# Reading an antibody interface with a bacterial VOC family protein

The target is a bacterial VOC family protein: MKPGVTGIGGVFFKSDDPIKLTEWYKKHLNFKLDEQGYMNFSWRESDNPEMKGLTVWSPFPKDTEYFNPGGNSYMINYRVHELDKLLKQLREAGVEVDEKVEEYDYGKFAWIMDPEGNRVELWEPSDDANELFGAG

The starting antibody Fv has a heavy chain (HC) and a light chain (LC), each numbered sequentially: VH: QVQLQESGPGLVKPSETLSLTCTVSGFSDSKKIYHWVRQAPGKGLEWLGVIIEEYFWNYNTPFTSRLTISVDTSKNQFSLKLSSVTAADTAVYYCARNYPGNNVHWGQGTLVTVSS VL: EIVLTQSPDFQSVTPKEKVTITCRASQSVNSRLHWYQQKPDQSPKLLIKHATTLVSGIPSRFSGSGSGTDFTLTINSLEAEDAATYYCQQSFGGPYTFGQGTKLEIK

Predicted structure:
Amino acid sequence: MKPGVTGIGGVFFKSDDPIKLTEWYKKHLNFKLDEQGYMNFSWRESDNPEMKGLTVWSPFPKDTEYFNPGGNSYMINYRVHELDKLLKQLREAGVEVDEKVEEYDYGKFAWIMDPEGNRVELWEPSDDANELFGAG
Amino acid sequence: QVQLQESGPGLVKPSETLSLTCTVSGFSDSKKIYHWVRQAPGKGLEWLGVIIEEYFWNYNTPFTSRLTISVDTSKNQFSLKLSSVTAADTAVYYCARNYPGNNVHWGQGTLVTVSS
Amino acid sequence: EIVLTQSPDFQSVTPKEKVTITCRASQSVNSRLHWYQQKPDQSPKLLIKHATTLVSGIPSRFSGSGSGTDFTLTINSLEAEDAATYYCQQSFGGPYTFGQGTKLEIK
Repeated sequence: MKPGVTGIGGVFFKSDDPIKLTEWYKKHLNFKLDEQGYMNFSWRESDNPEMKGLTVWSPFPKDTEYFNPGGNSYMINYRVHELDKLLKQLREAGVEVDEKVEEYDYGKFAWIMDPEGNRVELWEPSDDANELFGAG
Repeated sequence: QVQLQESGPGLVKPSETLSLTCTVSGFSDSKKIYHWVRQAPGKGLEWLGVIIEEYFWNYNTPFTSRLTISVDTSKNQFSLKLSSVTAADTAVYYCARNYPGNNVHWGQGTLVTVSS
Repeated sequence: EIVLTQSPDFQSVTPKEKVTITCRASQSVNSRLHWYQQKPDQSPKLLIKHATTLVSGIPSRFSGSGSGTDFTLTINSLEAEDAATYYCQQSFGGPYTFGQGTKLEIK
């Protein structure tokens, strides 16, 4: 399988009041927190239905710096395969790749900029990331 | 490296809300992953919850109805509110930051006593 | 919830001796097991991460071993300053949990 995106891992966006907005979605669209307290969605790939995926949905405070240096009010986290190889390919192609790469128990993270000035988060889940996120 | 310091009232009456703040100072460009942990006198450590970045909060099973963790980015602070407290909530409360590679830095802790 | 059971609860030890503390998990936590030291009136201090990795700045007399459900913290040639309570902690599944603690005292 080639290095690259395997799904959307997170949808992050700025909000005037993240707590009130989340409550609105719970009340009117029946959003439910998982057992870990995350607002996420579990899914299966059509080509590999034994592999569970999840997408985290989260509003952020309007003044968050987490999307910087991106210029837009959102940031997408893409779930990826073979992150280290993907980053090498992106650097060779001249894509702006943030120098930091961060590894946690739930996976490895990196950041790039797209041609329209969006910061993009790339996440390669660890083998046991589903146990931590509780996507059950 | 950042430094973490817990603050808040040391005494809280039963049935009221325990409110603590962790003030973050210093610089780090890694993901902001903060935990609250408590320790009752003479007892072990108990994880309470985590917030990931400025908003993304989550739960801890016995506390889901009583606990709120929140962030104030303008003050570099994150907070714990625990409602309807009883004497069983008397503990030292710690905040902690998780760094890449599972390195963890702890605040000094603050004792909160729940008493009439 | 994943229960961590430490052994022993308490141990009185002589300086320069080898000390072992065990931690057993109620289900596999792979290598997501960490060891903390806590001295009286101090915050916990991370010693070993991911079962076996010594944290930078921690003396080499500390080591960790194990995976899955059975883990061991070893202190080679105990020093007086090692008198403390030791906790294992798992980050494999939520909620995170700690063992009940092992108190070491110097004879």

All structures and binding effects described here are computed, and none is measured.

## The HC CDR1 and CDR2 loops

What happens when HC p.Ser30Met puts a longer side chain into CDR1? It is predicted to be very harmful. The serine only grazes target Glu102 and Tyr104, and with methionine the antibody cannot be placed reliably on the target. There may be too little room here, but without a dependable structure that remains an inference. Ser30 stays.

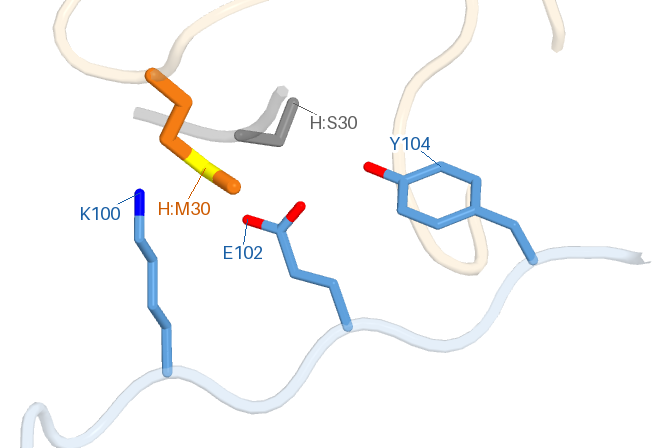
HC p.Ser30Met is overlaid on the earlier pose, with the old side chain gray, the new one orange, and target Lys100, Glu102 and Tyr104 blue. Throughout, dashed lines are the polar contacts of just the one model drawn; the description keeps to bonds found in a majority of the models.

How does HC p.Glu54Tyr, an aromatic ring in place of an acid in CDR2, fare? This replacement is predicted to be very helpful, and the variant becomes the current lead. Glutamate rests against target Pro61, whereas tyrosine lies against Tyr38, Phe60 and Pro61 and makes backbone hydrogen bonds to Tyr38 and Ser58.

The pose shifts too. HC Tyr55 leaves target Phe60 and hydrogen bonds to Tyr66 and Glu121, while HC Glu53 loses touch with target Phe60 and Tyr66. A patch of rings probably suits another ring better than a charge that prefers water.

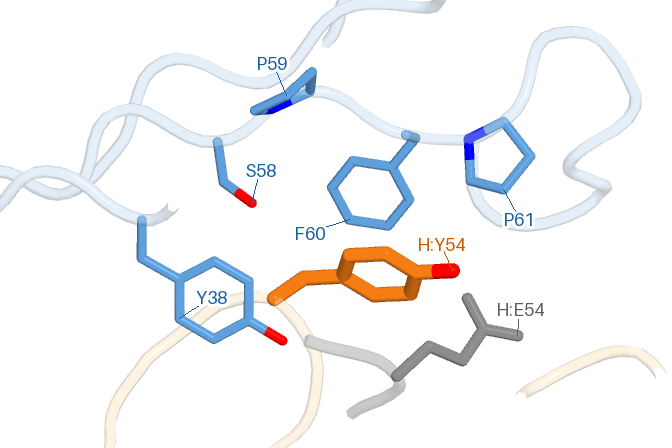
HC p.Glu54Tyr is shown by target Tyr38, Ser58, Phe60 and Pro61, with the old binder overlaid on the new pose.

And the opposite exchange further along the loop, HC p.Tyr59Glu? It is predicted to be harmful, so tyrosine remains. Neither residue contacts the target steadily in this round. Nearby, HC Tyr54 loses its packing with target Tyr38, HC Phe56 parts from target Trp123, and HC Trp57 trades packing with target Asp34 for Gln36. The cost may therefore be indirect, arising from how the loop sits.

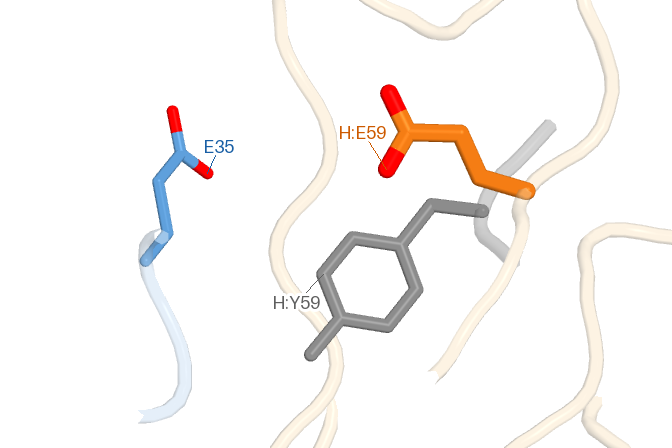
HC p.Tyr59Glu appears with target Glu35.

## The LC loops and HC CDR3

Does adding a hydroxyl to CDR3 through LC p.Phe92Tyr matter? It is predicted to be harmless but brings no gain, and is not kept. Both rings lean on target Asp128, and the hydroxyl finds no new partner.

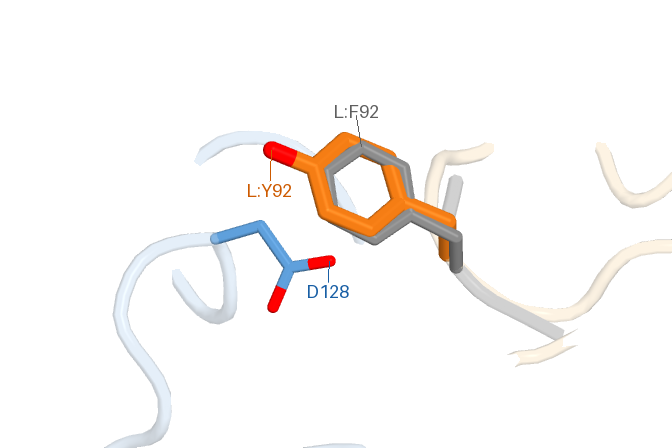
LC p.Phe92Tyr is drawn beside target Asp128.

What about LC p.His34Asn, a smaller polar residue in CDR1? This too is predicted to be harmless, leaving the current lead in place. Histidine hydrogen bonds to target Asp105, while asparagine makes no lasting contact. Other LC residues also engage Asp105, which may make this bond dispensable.

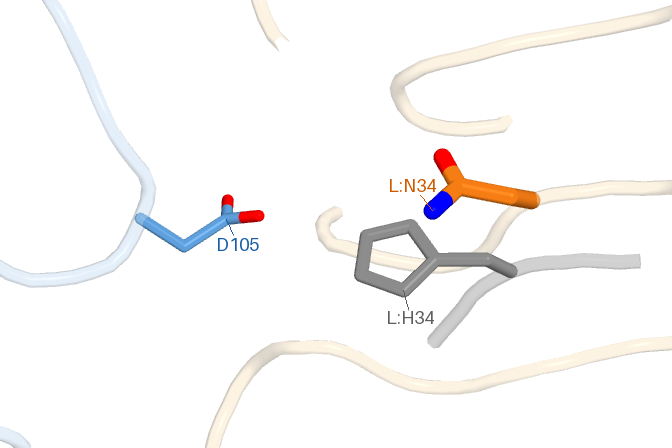
LC p.His34Asn is shown with target Asp105.

What does a large side chain do in CDR3, as in HC p.Gly101Tyr? The replacement is predicted to be harmless, no more, and glycine stays. The backbone-to-backbone hydrogen bond with target Glu103 survives, as it needs no particular side chain. The ring adds contact with Glu103, but LC His50 loses its hydrogen bond to target Asp105, so gain and loss may cancel.

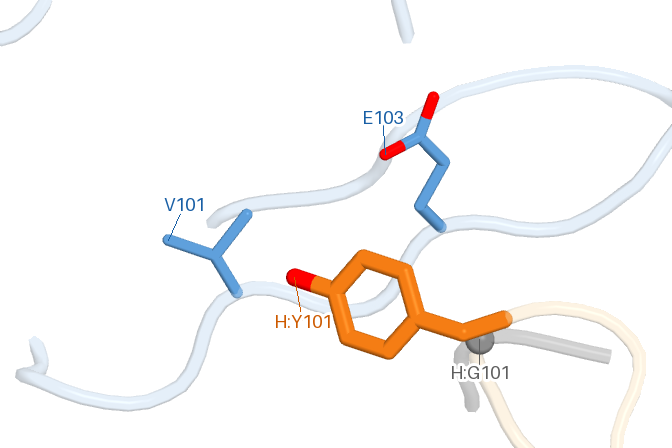
HC p.Gly101Tyr appears with target Val101 and Glu103.

Is the answer any different for LC p.Gly93Ile in the other CDR3? No, it is also predicted to be harmless and is not carried forward. Glycine only brushes target Leu132, while isoleucine settles against Glu131. Again the bond between LC His50 and target Asp105 disappears, possibly offsetting the added contact.

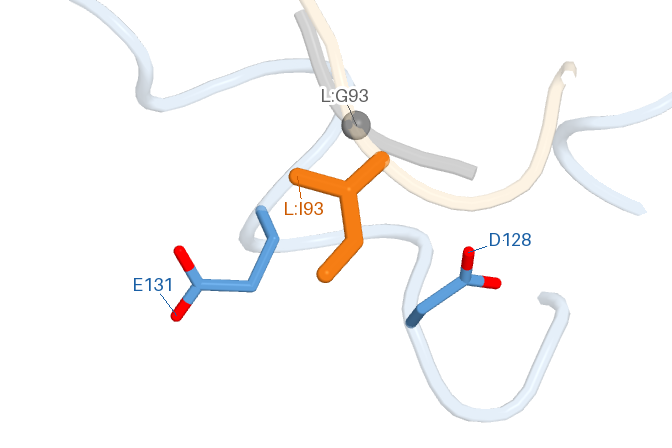
LC p.Gly93Ile is drawn with target Asp128 and Glu131.

## HC position 31 and LC position 92

What follows when HC p.Lys31Leu removes a positive charge from CDR1? The change is predicted to be harmless, and with nothing gained, lysine stays. Lysine forms a salt bridge with target Glu121 and a hydrogen bond with Tyr66. Leucine gives up both, yet touches Tyr66 and keeps the contacts with Tyr104 and Phe109 and the backbone bond to Glu102. Some HC CDR2 contacts rearrange as well. Nonpolar contact among these target rings can apparently stand in for the polar bonds, perhaps because burying a charge has its own cost.

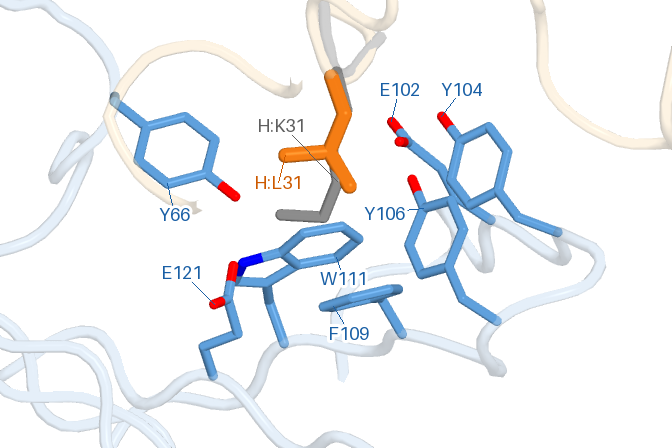
HC p.Lys31Leu sits among target Tyr66, Glu102, Tyr104, Phe109 and Glu121.

How does trading a ring for a branched chain, LC p.Phe92Leu, turn out? It is predicted to be harmless, and the current lead is unchanged. Leucine meets target Asp128 as phenylalanine does, suggesting that this contact does not require an aromatic residue.

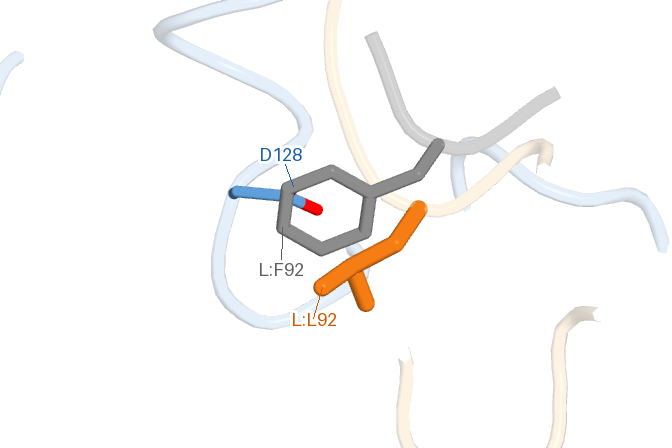
LC p.Phe92Leu is shown beside target Asp128.

## HC CDR2 and the CDR3 loops

What comes of HC p.Trp57Thr + p.Asn98Val, in CDR2 and CDR3 respectively? Together they are predicted to be helpful, and both enter the current lead. Tryptophan lies against target Asp34 and hydrogen bonds to it, whereas threonine only skims Asp34 and Gln36. At HC position 98, both residues hardly reach target Tyr104. Some neighbouring CDR2 packing is lost too, so the contacts do not explain the gain, and neither replacement can be credited alone.

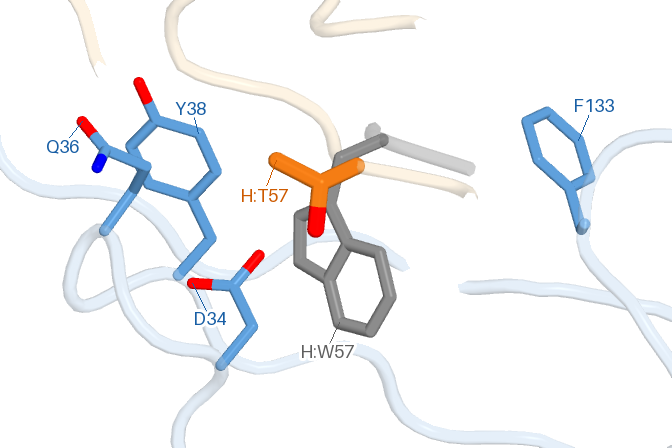
HC p.Trp57Thr appears with target Asp34, Gln36, Tyr38 and Phe133.

What if a smaller CDR2 residue accompanies a new CDR3 charge, in HC p.Phe56Leu + LC p.Phe92Lys? The pair is predicted to be harmless, without an advantage, and neither is kept. HC Phe56 touches target Leu132 and Phe133, while leucine retains only Phe133. LC Lys92 still rests on target Asp128 and adds a salt bridge to it. The effects may balance, or each may simply be small.

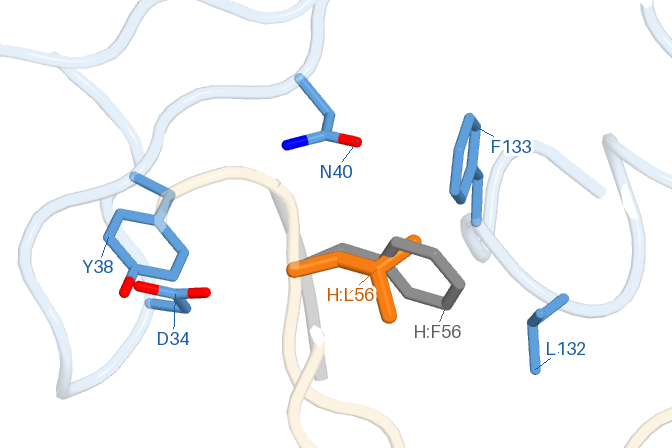
HC p.Phe56Leu is drawn with target Tyr38, Asn40, Leu132 and Phe133.

How does LC CDR3 respond to a new ring from LC p.Gly94Tyr? This round is predicted to be helpful, and Tyr94 joins the current lead. Glycine scarcely meets target Glu131 and Leu132, whereas tyrosine sits against Leu132, taking over from LC Tyr96.

Elsewhere, HC Asp29 gains a salt bridge with target Lys100, HC Thr57 contacts target Tyr38, and LC Asn30 hydrogen bonds to target Asp128. Covering a nonpolar side chain on a target helix plausibly contributes, as may these wider adjustments.

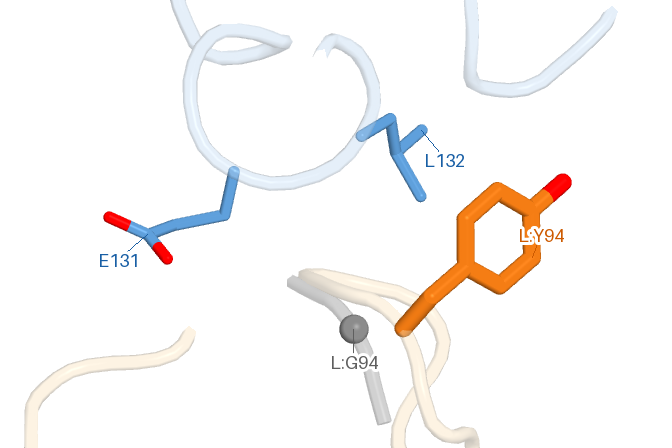
LC p.Gly94Tyr is shown with target Glu131 and Leu132.

## HC positions 29, 31 and 54

What happens when CDR1 takes a ring and CDR2 a charge, in HC p.Lys31Trp + p.Tyr54Lys? The combination is predicted to be very harmful and is set aside. Trp31 lacks the salt bridge to target Glu121, though it keeps lysine's other partners and adds Tyr106. Lys54 retains tyrosine's backbone bonds and its contacts with target Phe60 and Pro61.

Further off, the links from HC Ile51 to target Tyr38, HC Tyr55 to target Asn40, and LC Asn30 to target Asp128 are lost. Bulk at 31 or charge against the nonpolar patch at 54 could be responsible, but this round cannot separate them.

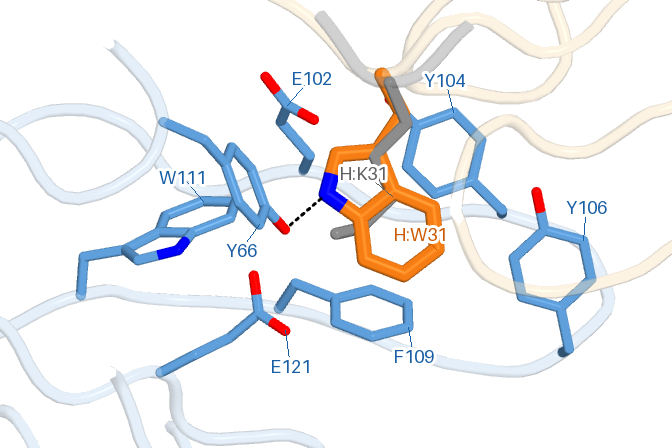
HC p.Lys31Trp sits among target Tyr66, Tyr104, Tyr106, Phe109 and Glu121.

What is the effect of removing just the hydroxyl, with HC p.Tyr54Phe? It is predicted to be harmless, and the current lead keeps tyrosine. Phenylalanine makes the same backbone bonds to target Tyr38 and Ser58 and likewise covers Phe60 and Pro61. The ring thus appears to be the useful part of the side chain.

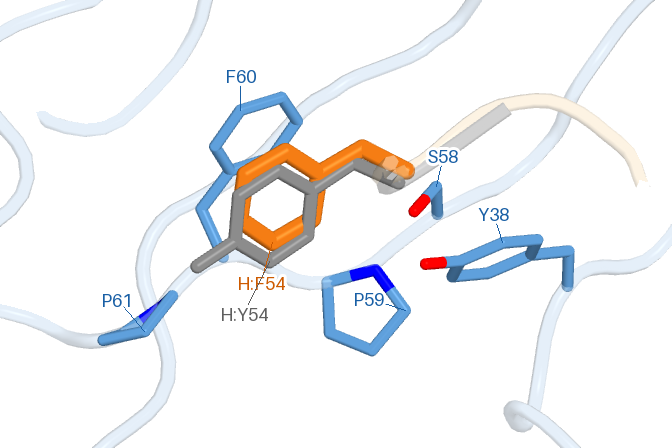
HC p.Tyr54Phe appears with target Tyr38, Ser58, Phe60 and Pro61.

Does taking an acid out of CDR1 with HC p.Asp29Ser change anything? The replacement is predicted to be harmless and is not adopted. Serine preserves the backbone bond to target Lys100. It loses the salt bridge to that lysine, but also removes a negative charge close to target Glu102, so an attraction and a repulsion probably vanish together.

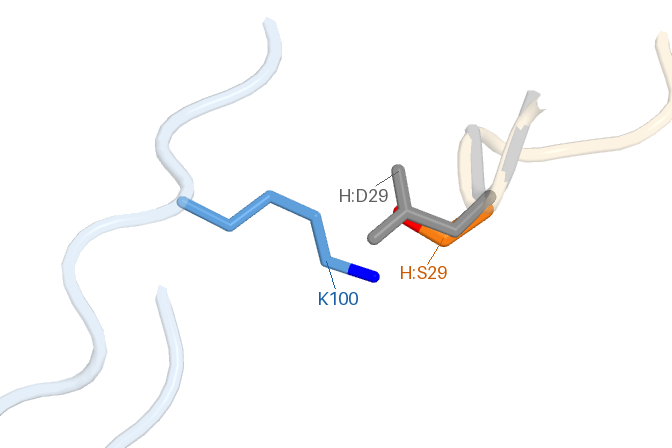
HC p.Asp29Ser is drawn beside target Lys100.

And HC p.Lys31Arg + p.Tyr54Asp, with a larger base in CDR1 and an acid in CDR2? This pair is predicted to be very harmful, and the current lead stands. Lys31 reaches target Tyr66 and Glu121, and Tyr54 covers target Phe60 and Pro61, but the variant yields no trustworthy pose to compare. An unfavorable acid at 54 would agree with the earlier glutamate result, although arginine may share the blame.

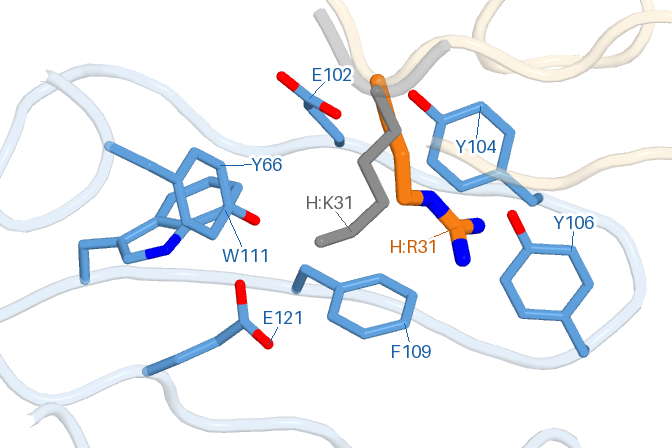
HC p.Lys31Arg is overlaid on the earlier pose among target Tyr66, Glu102, Tyr104, Phe109 and Glu121.

## The whole interface

The best design carries HC p.Glu54Tyr + p.Trp57Thr + p.Asn98Val and LC p.Gly94Tyr. It has a confidently modelled interface and is predicted to bind far better than the start.

Its sequence is: VH: QVQLQESGPGLVKPSETLSLTCTVSGFSDSKKIYHWVRQAPGKGLEWLGVIIEYYFTNYNTPFTSRLTISVDTSKNQFSLKLSSVTAADTAVYYCARVYPGNNVHWGQGTLVTVSS VL: EIVLTQSPDFQSVTPKEKVTITCRASQSVNSRLHWYQQKPDQSPKLLIKHATTLVSGIPSRFSGSGSGTDFTLTINSLEAEDAATYYCQQSFGYPYTFGQGTKLEIK

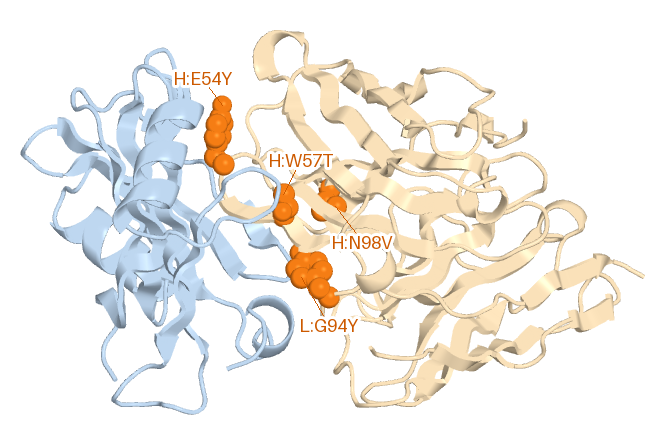
The final complex shows the target in pale blue and the binder in pale orange, with side chains that differ from the start as orange spheres.

What, then, does this target want from a binder? Most clearly, the predictions favor tyrosine or phenylalanine at HC 54, over target Phe60 and Pro61. They also favor tyrosine at LC 94 against target Leu132, and HC Thr57 with Val98 as a pair. In the final model, Thr57 hydrogen bonds to target Asp34.

Around these, HC Tyr55 bonds to target Tyr66 and Glu121, the HC 101 backbone pairs with target Glu103, and LC Arg32 forms salt bridges with target Asp105 and Asp128, though no round tests these bonds in isolation. HC 31 accepts lysine or leucine against target Tyr104 and Phe109, and LC 92 tolerates varied side chains.

The predictions argue against methionine at HC 30 and glutamate at HC 54 or 59. They also disfavor lysine or aspartate at HC 54 alongside a bulkier HC 31, with the caution that those replacements appear only in pairs.